# Reshaping an antibody against a YhbY family RNA-binding protein

The target, from *Lacticaseibacillus rhamnosus*: MLTGKQKRYLRSLAMTTKPLIQVGKNGLGDAFVAGVKDAIETRELVKISLLPTADDTPQEVADTLQAAIAGLEVAQIIGRTVIVYKQAEKSEHRRISLEVNAR

The starting antibody Fv: VH: QVQLQQPGAELVKPGASVKVSCKASGYKDTDYTYYWVKQRPGQGLEWIGRIRPSRGKTNYNQKFKGKATLTVDKSSSTAYMQLSSLTSEDSAVYYCAIFVFIGTPQEDYWGQGTSVTVSS VL: DIVMTQSQKFMSTSVGDRVSVTCKASQNIEYAVAWYQQKPGQSPKALIYSAENRQSGVPDRFTGSGSGTDFTLTISNVQSEDLAEYFCQQDYSDPETFGAGTKLELK

Here is the predicted structure of the unmutated complex.
């Protein structure tokens, strides 16, 4: 569980992070989950944007990822954007999590 | 790798109906949205609609409402588009497509198209 | 419905050139533009999503730009395999709509 202080840190980083993943035409099935899992392992913080025509809501995206990816936490949902965080499994990939854990 | 298989051609009479299939094979996934696109010879592309089996929801371009009916048989991973009350204006190539996120960036998969010819 | 206008139906170019295909939306659509390539007898293939992001496997000589109403697909160092028809598409509001296309031809 992220603390309020940890979430504020992650949100400040997300302000300058480009959206990596777009949801709208793709489904939220096993391929989507696997893609997010791979991306978040090397980045630890991922910004996901939804197309205006997307059939999913930001909350549905967040719920899907939290249910499917152990240790994934939602740092923010704002507008059509979902920001997710997960400490990398491999220690050589841990960068943002080192700062988060220090708070 | 996903592949979408469509029949190559359908020859039909005016006033009849045709049902075009789009069978997804290869990589299994629990959630696809199937998009359908019309292209007449020498013309651009028109969205017909999309159907998402996991949500039981279908979104139509209003222009094609009443003309096209989209369904999915999830047990066979096959999407269908039925065109009714066919006229010469319905003669076109029809594509199905899906869009998949498998890491970054996105990928798109298209059927090879079904040429529907409406002739007397 | 949002109208996507590609004002040039044909563009002539040579291998190695830089060419820009333009597309204008009838209203502000933010970044919600995709670009597609279609070669004769083939299915469309997506090149660009969200105005600037390349699809998987698309060479970096293809660059998307623009926001709001004015969008551009730029092809640098044109290759013979790039001779095709190019369509813009908005996915801002249903129904999703395409431009009429721009055919890229050799001089």
């Amino acid at each position: 569980m992220l603390t309020g202080k940890q979430k504020r840190y992650l949100r400040s980083l997300a302000m300058t992070t480009k959206p990596l993943i777009q949801v709208g035409k793709n489904g939220l099935g096993d391929a989507f989950v696997a893609g997010v899992k791979d991306a978040i392992e090397t980045r630890e913080l991922v910004k996901i944007s939804l197309l205006p025509t997307a059939d999913d809501t930001p909350q549905e995206v967040a719920d899907t990822l939290q249910a499917a990816i152990a240790g994934l936490e939602v740092a923010q949902i704002i507008g059509r954007t979902v920001i997710v965080y997960k400490q990398a499994e491999k220690s050589e990939h841990r960068r943002i999590s080192l700062e988060v854990n220090a708070r | 790798q996903v592949q979408l298989q469509q029949p190559g051609a359908e020859l039909v009479k005016p006033g009849a109906s045709v049902k075009v299939s789009c069978k997804a094979s290869g990589y299994k996934d629990t959630d696809y949205t199937y998009y359908w696109v019309k292209q007449r010879p020498g013309q651009g592309l028109e969205w017909i609609g999309r159907i998402r089996p996991s949500r039981g929801k279908t979104n139509y371009n209003q222009k094609f409402k009443g003309k096209a009916t989209l369904t999915v048989d999830k047990s066979s991973s096959t999407a269908y588009m039925q065109l009714s009350s066919l006229t010469s204006e319905d003669s076109a190539v029809y594509y199905c497509a899906i869009f998949v996120f498998i890491g970054t960036p996105q990928e798109d998969y298209w059927g090879q198209g079904t040429s529907v010819t409406v002739s007397s | 419905d949002i109208v996507m206008t590609q004002s040039q139906k044909f563009m002539s170019t040579s291998v190695g050139d830089r060419v820009s295909v333009t597309c204008k939306a009838s209203q502000n659509i933010e970044y919600a533009v995709a670009w597609y390539q279609q070669k004769p007898g083939q299915s469309p293939k997506a090149l660009i999503y969200s105005a600037e992001n390349r699809q998987s496997g698309v060479p970096d000589r293809f660059t998307g730009s623009g926001s709001g109403t004015d969008f551009t697909l730029t092809i640098s160092n044109v290759q013979s395999e790039d001779l095709a028809e190019y369509f813009c598409q908005q996915d801002y509001s249903d129904p999703e709509t395409f431009g009429a296309g721009t055919k890229l031809e050799l001089k």

The site centered on the target's K25–G29 loop, flanked by a hydrophobic patch around I21 and F32 and an acidic stretch containing D55, D56 and E60. All structures and binding effects here were computed, not measured at the bench. Numbering is sequential along each chain, and each mutant was compared with the parent, the best design up to that point.

## Mutant 1

The heavy chain took T to Y at position 30 and R to N at position 52. The threonine had grazed target G29 and D30, and the arginine had formed a salt bridge with target D56. The pair was predicted to be very harmful. No reliable pose emerged, though losing a charge partner for D56 was a plausible cost.

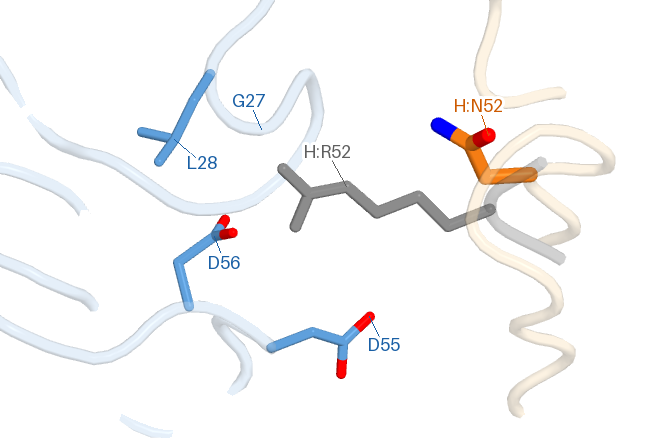
Heavy-chain R to N at position 52, old side chain gray and new orange, with target D55 and D56 in blue. The close-ups each come from a single predicted structure, whose polar contacts are dashed; the discussion ignores those that don't recur across predictions.

## Mutant 2

Heavy-chain R50 had bonded to target T53 and D55, while heavy-chain F101 lay against target I21, N26 and F32. Substituting R to H at position 50 and F to Y at position 101 was predicted to be severely harmful. The complex could not be placed with confidence. Histidine may have been too short and too weakly charged, or tyrosine's hydroxyl unwelcome among hydrophobic neighbors.

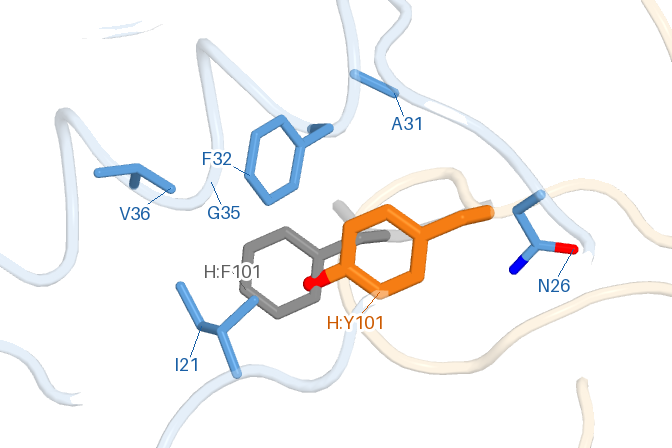
Heavy-chain F to Y at position 101, with target I21, N26 and F32.

## Mutant 3

Next came heavy-chain F to A at position 99, which had rested on target K25, and T to I at position 104, which had brushed target L20 and I21. Together they were predicted to be helpful, and this mutant became the parent. Alanine still touched K25, while isoleucine packed against target I21, G35 and A39. Better hydrophobic coverage, less crowding around K25, or both could have explained the gain.

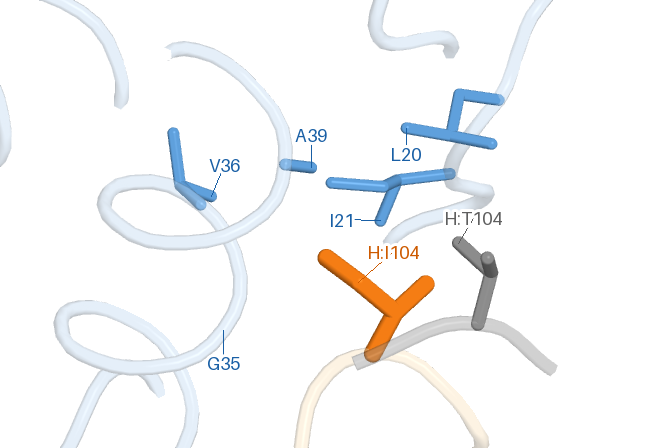
Heavy-chain T to I at position 104, with target I21, G35 and A39.

## Mutant 4

Both substitutions bordered target K25: heavy-chain A to D at position 99, a packing contact, and light-chain E to W at position 96, a salt bridge. The combination was predicted to be harmful. Aspartate took over the salt bridge, and tryptophan packed on K25 and hydrogen-bonded to target T53. Heavy-chain D29 lost contact with target D30, however, suggesting an unfavorable shift.

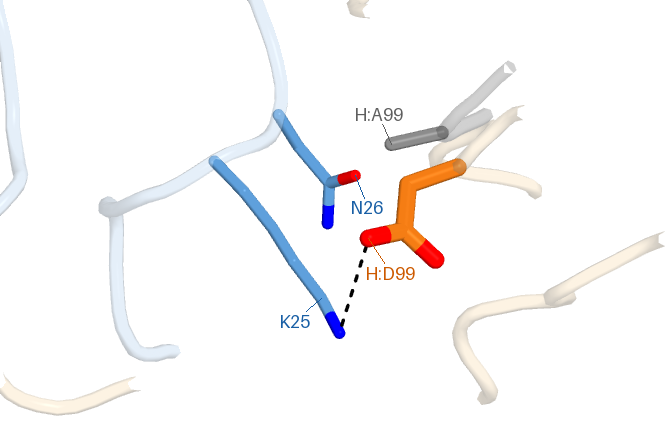
Heavy-chain A to D at position 99, with target K25 and N26.

## Mutant 5

This mutant combined heavy-chain D to F at position 29 with Y to W at position 34. The aspartate had hydrogen-bonded to the backbone of target D30 and A31; the tyrosine had no steady contact. They were predicted to be strongly harmful, leaving no trustworthy pose. The aspartate had probably capped the start of a target helix, which phenylalanine cannot do.

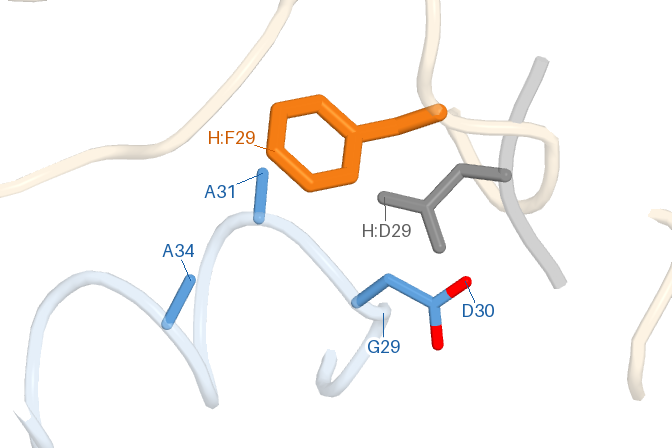
Heavy-chain D to F at position 29, with target G29, D30 and A31.

## Mutant 6

Heavy-chain T to Q at position 30 and K to N at position 57 replaced a faint touch on target G29 and D30 and packing on target D55. The exchange was predicted to be harmless but no advance, so the parent stayed. Glutamine hydrogen-bonded to D30 and asparagine to D55, perhaps gaining little over bonds to water.

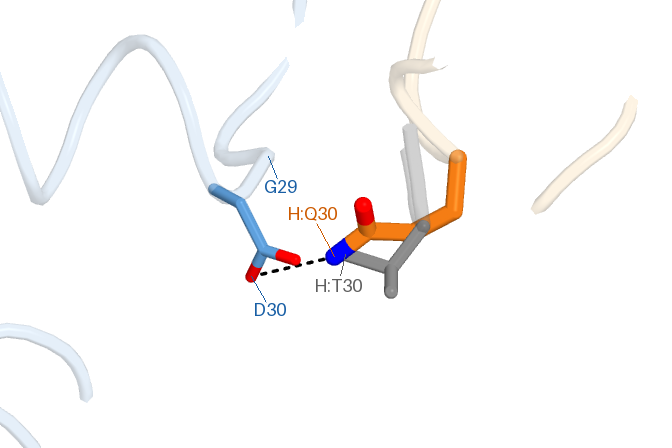
Heavy-chain T to Q at position 30, with target G29 and D30.

## Mutant 7

Heavy-chain R55 had paired with target D56 and E60, whereas heavy-chain E107 had no regular partner. R to K at position 55 with E to V at position 107 was predicted to be helpful, and both were carried forward. Lysine kept the salt bridges and added a hydrogen bond to the target D55 backbone. Valine only skimmed target N26, but heavy-chain I104 now reached target L20 and V36, hinting at better seating.

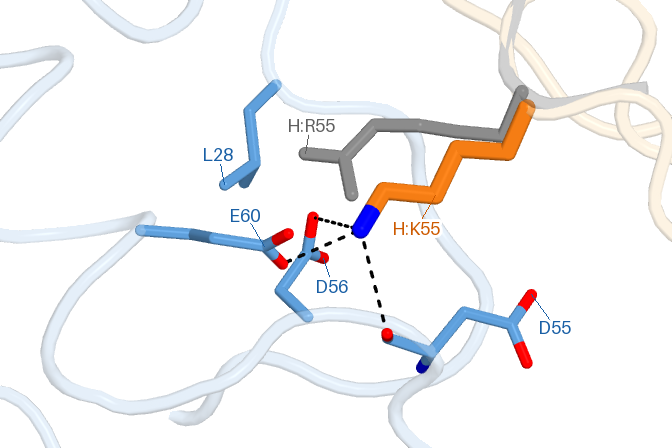
Heavy-chain R to K at position 55, with target D55, D56 and E60.

## Mutant 8

Here the heavy chain carried R to Y at position 52, previously paired with target D55 and D56, and A to H at position 99, beside target K25. The result was predicted to be very harmful, with no dependable pose. As in mutant 1, position 52 had lost a positive charge that likely suited the acidic loop.

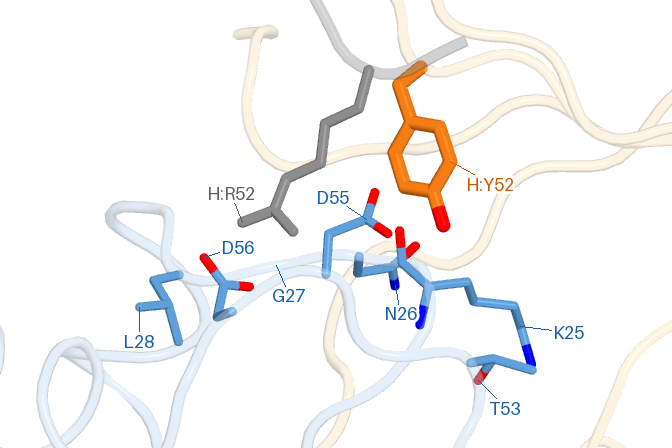
Heavy-chain R to Y at position 52, with target D55 and D56.

## Mutant 9

Heavy-chain F to S at position 101 replaced the ring against target I21, N26 and F32, and D to A at position 108 replaced an acid paired with target K25. This was predicted to be highly harmful. Serine retained only F32, alanine had no steady contact, and heavy-chain I104 left target L20 and V36. The hydrophobic cluster seemed to have loosened.

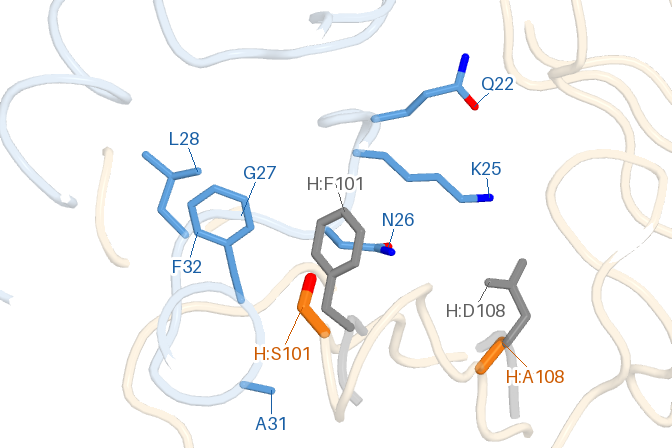
Heavy-chain F to S at position 101 and D to A at position 108, with target K25, N26 and F32.

## Mutant 10

Heavy-chain T to K at position 30, near target D30, accompanied light-chain Y to D at position 92, which had covered target L51 and P52 and hydrogen-bonded to T53 through its backbone. The two were predicted to be very harmful. Lysine formed a salt bridge with D30, but aspartate kept only P52. The new charge pair apparently could not offset the lost packing.

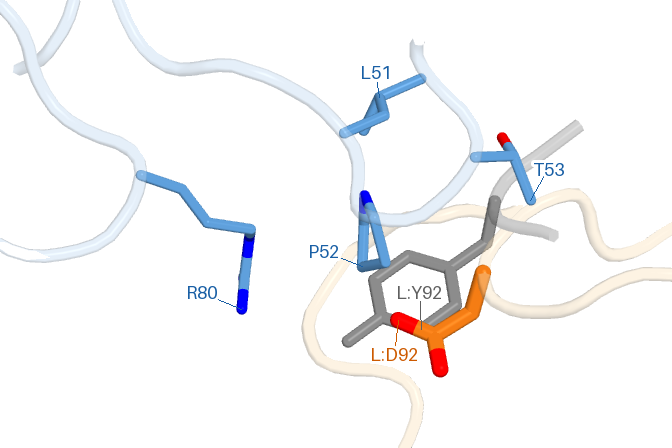
Light-chain Y to D at position 92, with target L51, P52 and T53.

## Mutant 11

Heavy-chain R50 had held target T53 and D55, and light-chain S50 had just reached target Q22. Heavy-chain R to V at position 50 with light-chain S to G at position 50 was predicted to be severely harmful. Glycine still grazed Q22, while valine merely packed on target K25, lacking the charge and hydrogen-bond donors that had probably anchored the acidic loop.

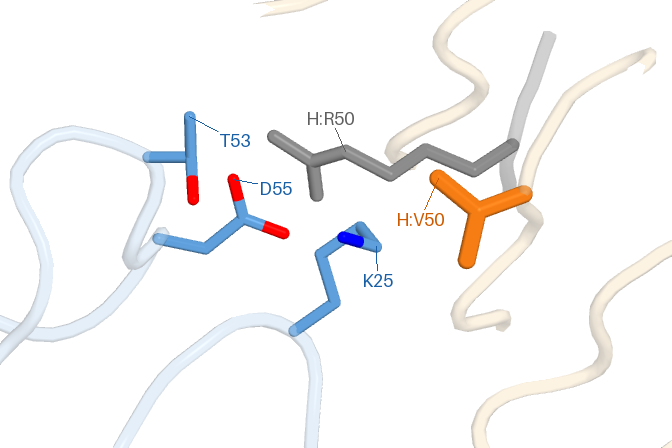
Heavy-chain R to V at position 50, with target K25, T53 and D55.

## Mutant 12

Heavy-chain R to K at position 50 came with light-chain E to T at position 30; the old residues had formed salt bridges with target D55 and R80, respectively. This mutant was predicted to be strongly harmful. Lysine bonded to target T53 and threonine to target Q22, but both salt bridges vanished. Lysine, though still positive, may have lacked arginine's reach.

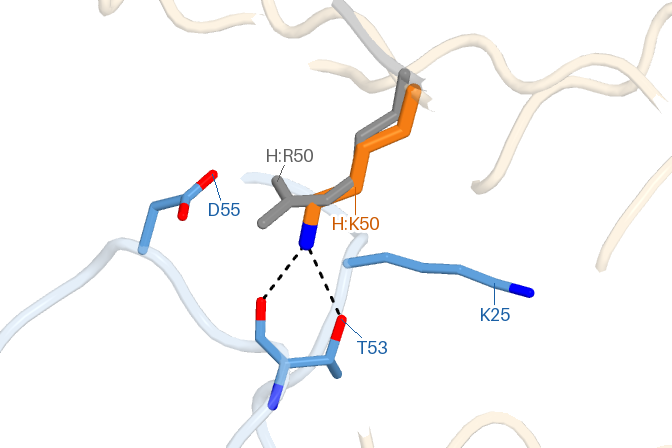
Heavy-chain R to K at position 50, with target T53 and D55.

## Mutant 13

The substitutions were heavy-chain D to S at position 31, which had packed on target G27 and bonded to the L28 backbone, and light-chain D to Y at position 91, which had paired with target K25. They were predicted to be very harmful. Serine kept only a backbone bond to G27. Tyrosine contacted target Q22, K25 and L51, seemingly poor compensation for the lost acids.

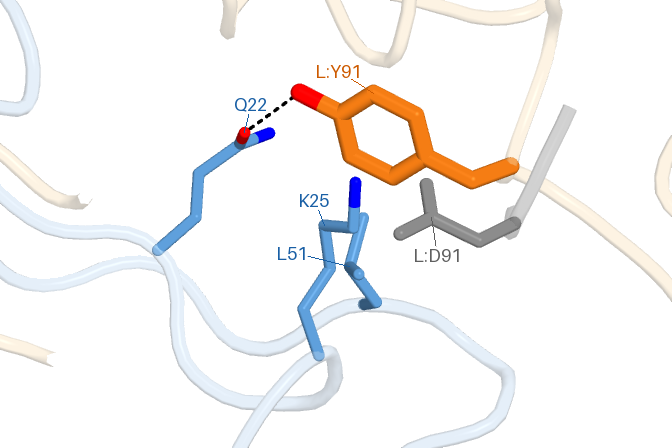
Light-chain D to Y at position 91, with target Q22, K25 and L51.

## Mutant 14

Heavy-chain D to Q at position 31 and A to V at position 99 altered the contacts with target G27 and L28 and with target K25, respectively. The pairing was predicted to be highly harmful, and the pose was uncertain. Glutamine may have been too long for the backbone bond, or valine too bulky.

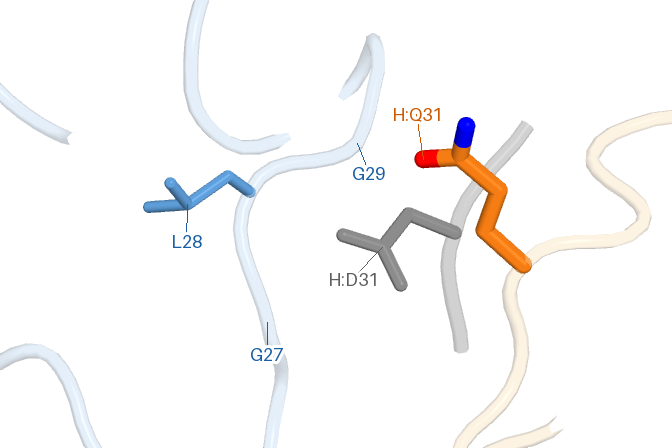
Heavy-chain D to Q at position 31, with target G27, L28 and G29.

## Mutant 15

Heavy-chain D to F at position 29, the residue bonded to target D30 and A31, returned alongside light-chain D to E at position 91, a partner of target K25. The mutant was predicted to be very harmful. Glutamate preserved the salt bridge, but phenylalanine made no steady contact and heavy-chain D31 lost target G27 and L28. That heavy-chain loop had probably come unseated.

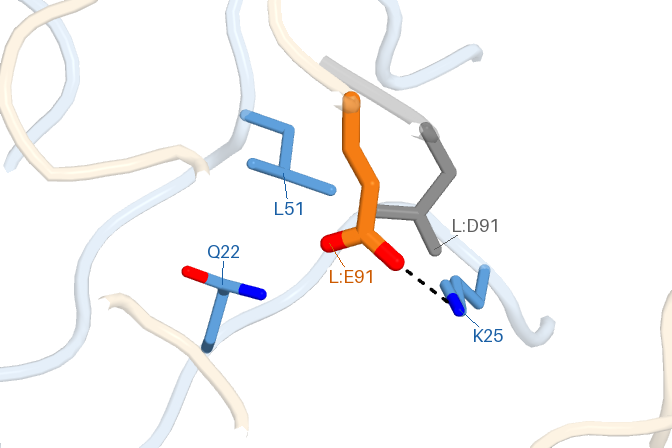
Light-chain D to E at position 91, with target K25 and L51.

## Mutant 16

Heavy-chain V100 had bonded to target N26 through its backbone, and light-chain Y31 had lightly touched target Q22. V to A at position 100 and Y to S at position 31 were predicted to be helpful, giving a new parent. Both contacts persisted. Heavy-chain T30 engaged target D30, while heavy-chain D108 lost its salt bridge to target K25. Trimming bulk may have eased the fit, though the contacts did not settle why.

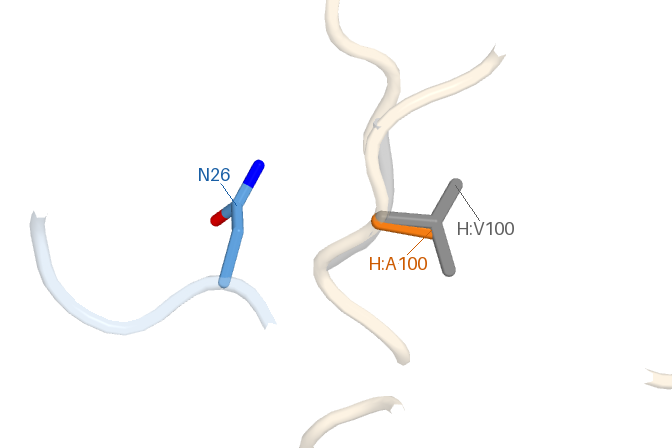
Heavy-chain V to A at position 100, with target N26.

## Mutant 17

Heavy-chain I to M at position 104, on the target's hydrophobic patch, joined light-chain D to F at position 91, paired with target K25. The substitutions were predicted to be severely harmful. Methionine touched only target G35, and phenylalanine traded the salt bridge for target L51 and T53. Both poorer packing and the missing charge probably counted.

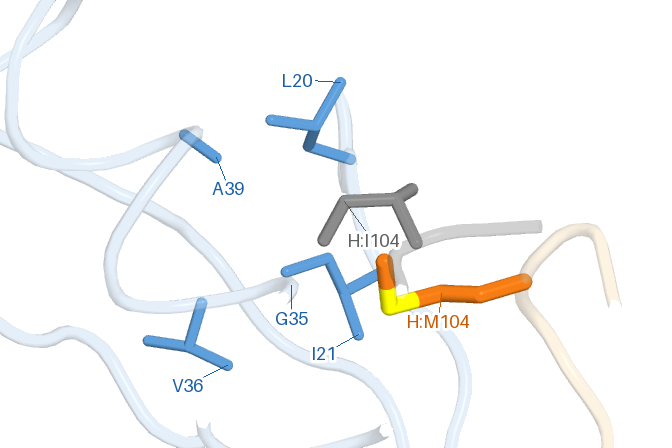
Heavy-chain I to M at position 104, with target L20, I21, G35, V36 and A39.

## What the target wanted

Mutant 16 was the best design, predicted to bind far better than the start. It combined the substitutions of mutants 3, 7 and 16.

Its sequence: VH: QVQLQQPGAELVKPGASVKVSCKASGYKDTDYTYYWVKQRPGQGLEWIGRIRPSKGKTNYNQKFKGKATLTVDKSSSTAYMQLSSLTSEDSAVYYCAIAAFIGIPQVDYWGQGTSVTVSS VL: DIVMTQSQKFMSTSVGDRVSVTCKASQNIESAVAWYQQKPGQSPKALIYSAENRQSGVPDRFTGSGSGTDFTLTISNVQSEDLAEYFCQQDYSDPETFGAGTKLELK

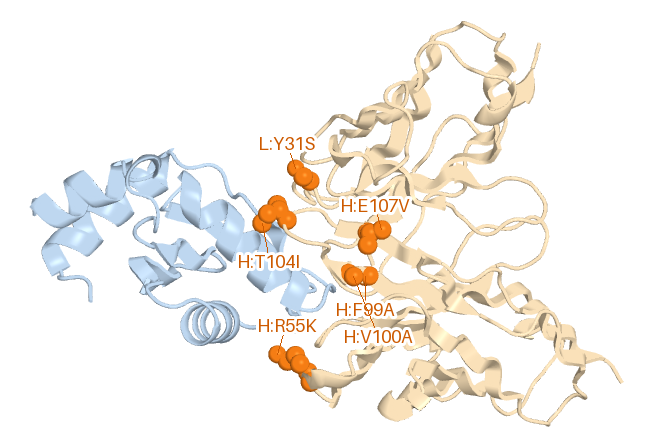
The final complex, target pale blue and binder pale orange, with side chains differing from the start as orange spheres.

Because substitutions came in pairs, individual roles remained inferences. The predictions favored hydrophobic cover, with heavy-chain F101 and I104 on the patch around target I21 and light-chain Y92 on target L51 and P52. They favored positive heavy-chain R50, R52 and K55 opposite target D55, D56 and E60, and acidic light-chain D91 and E96 around target K25. Short heavy-chain aspartates at positions 29 and 31 suited the target backbone from L28 to A31, and small residues suited heavy-chain positions 99 and 100 and light-chain position 31.

The predictions disfavored replacing those aspartates or arginines, putting polar groups at heavy-chain position 101, enlarging the alanine at heavy-chain position 99, and trading the acids around target K25 for aromatic rings.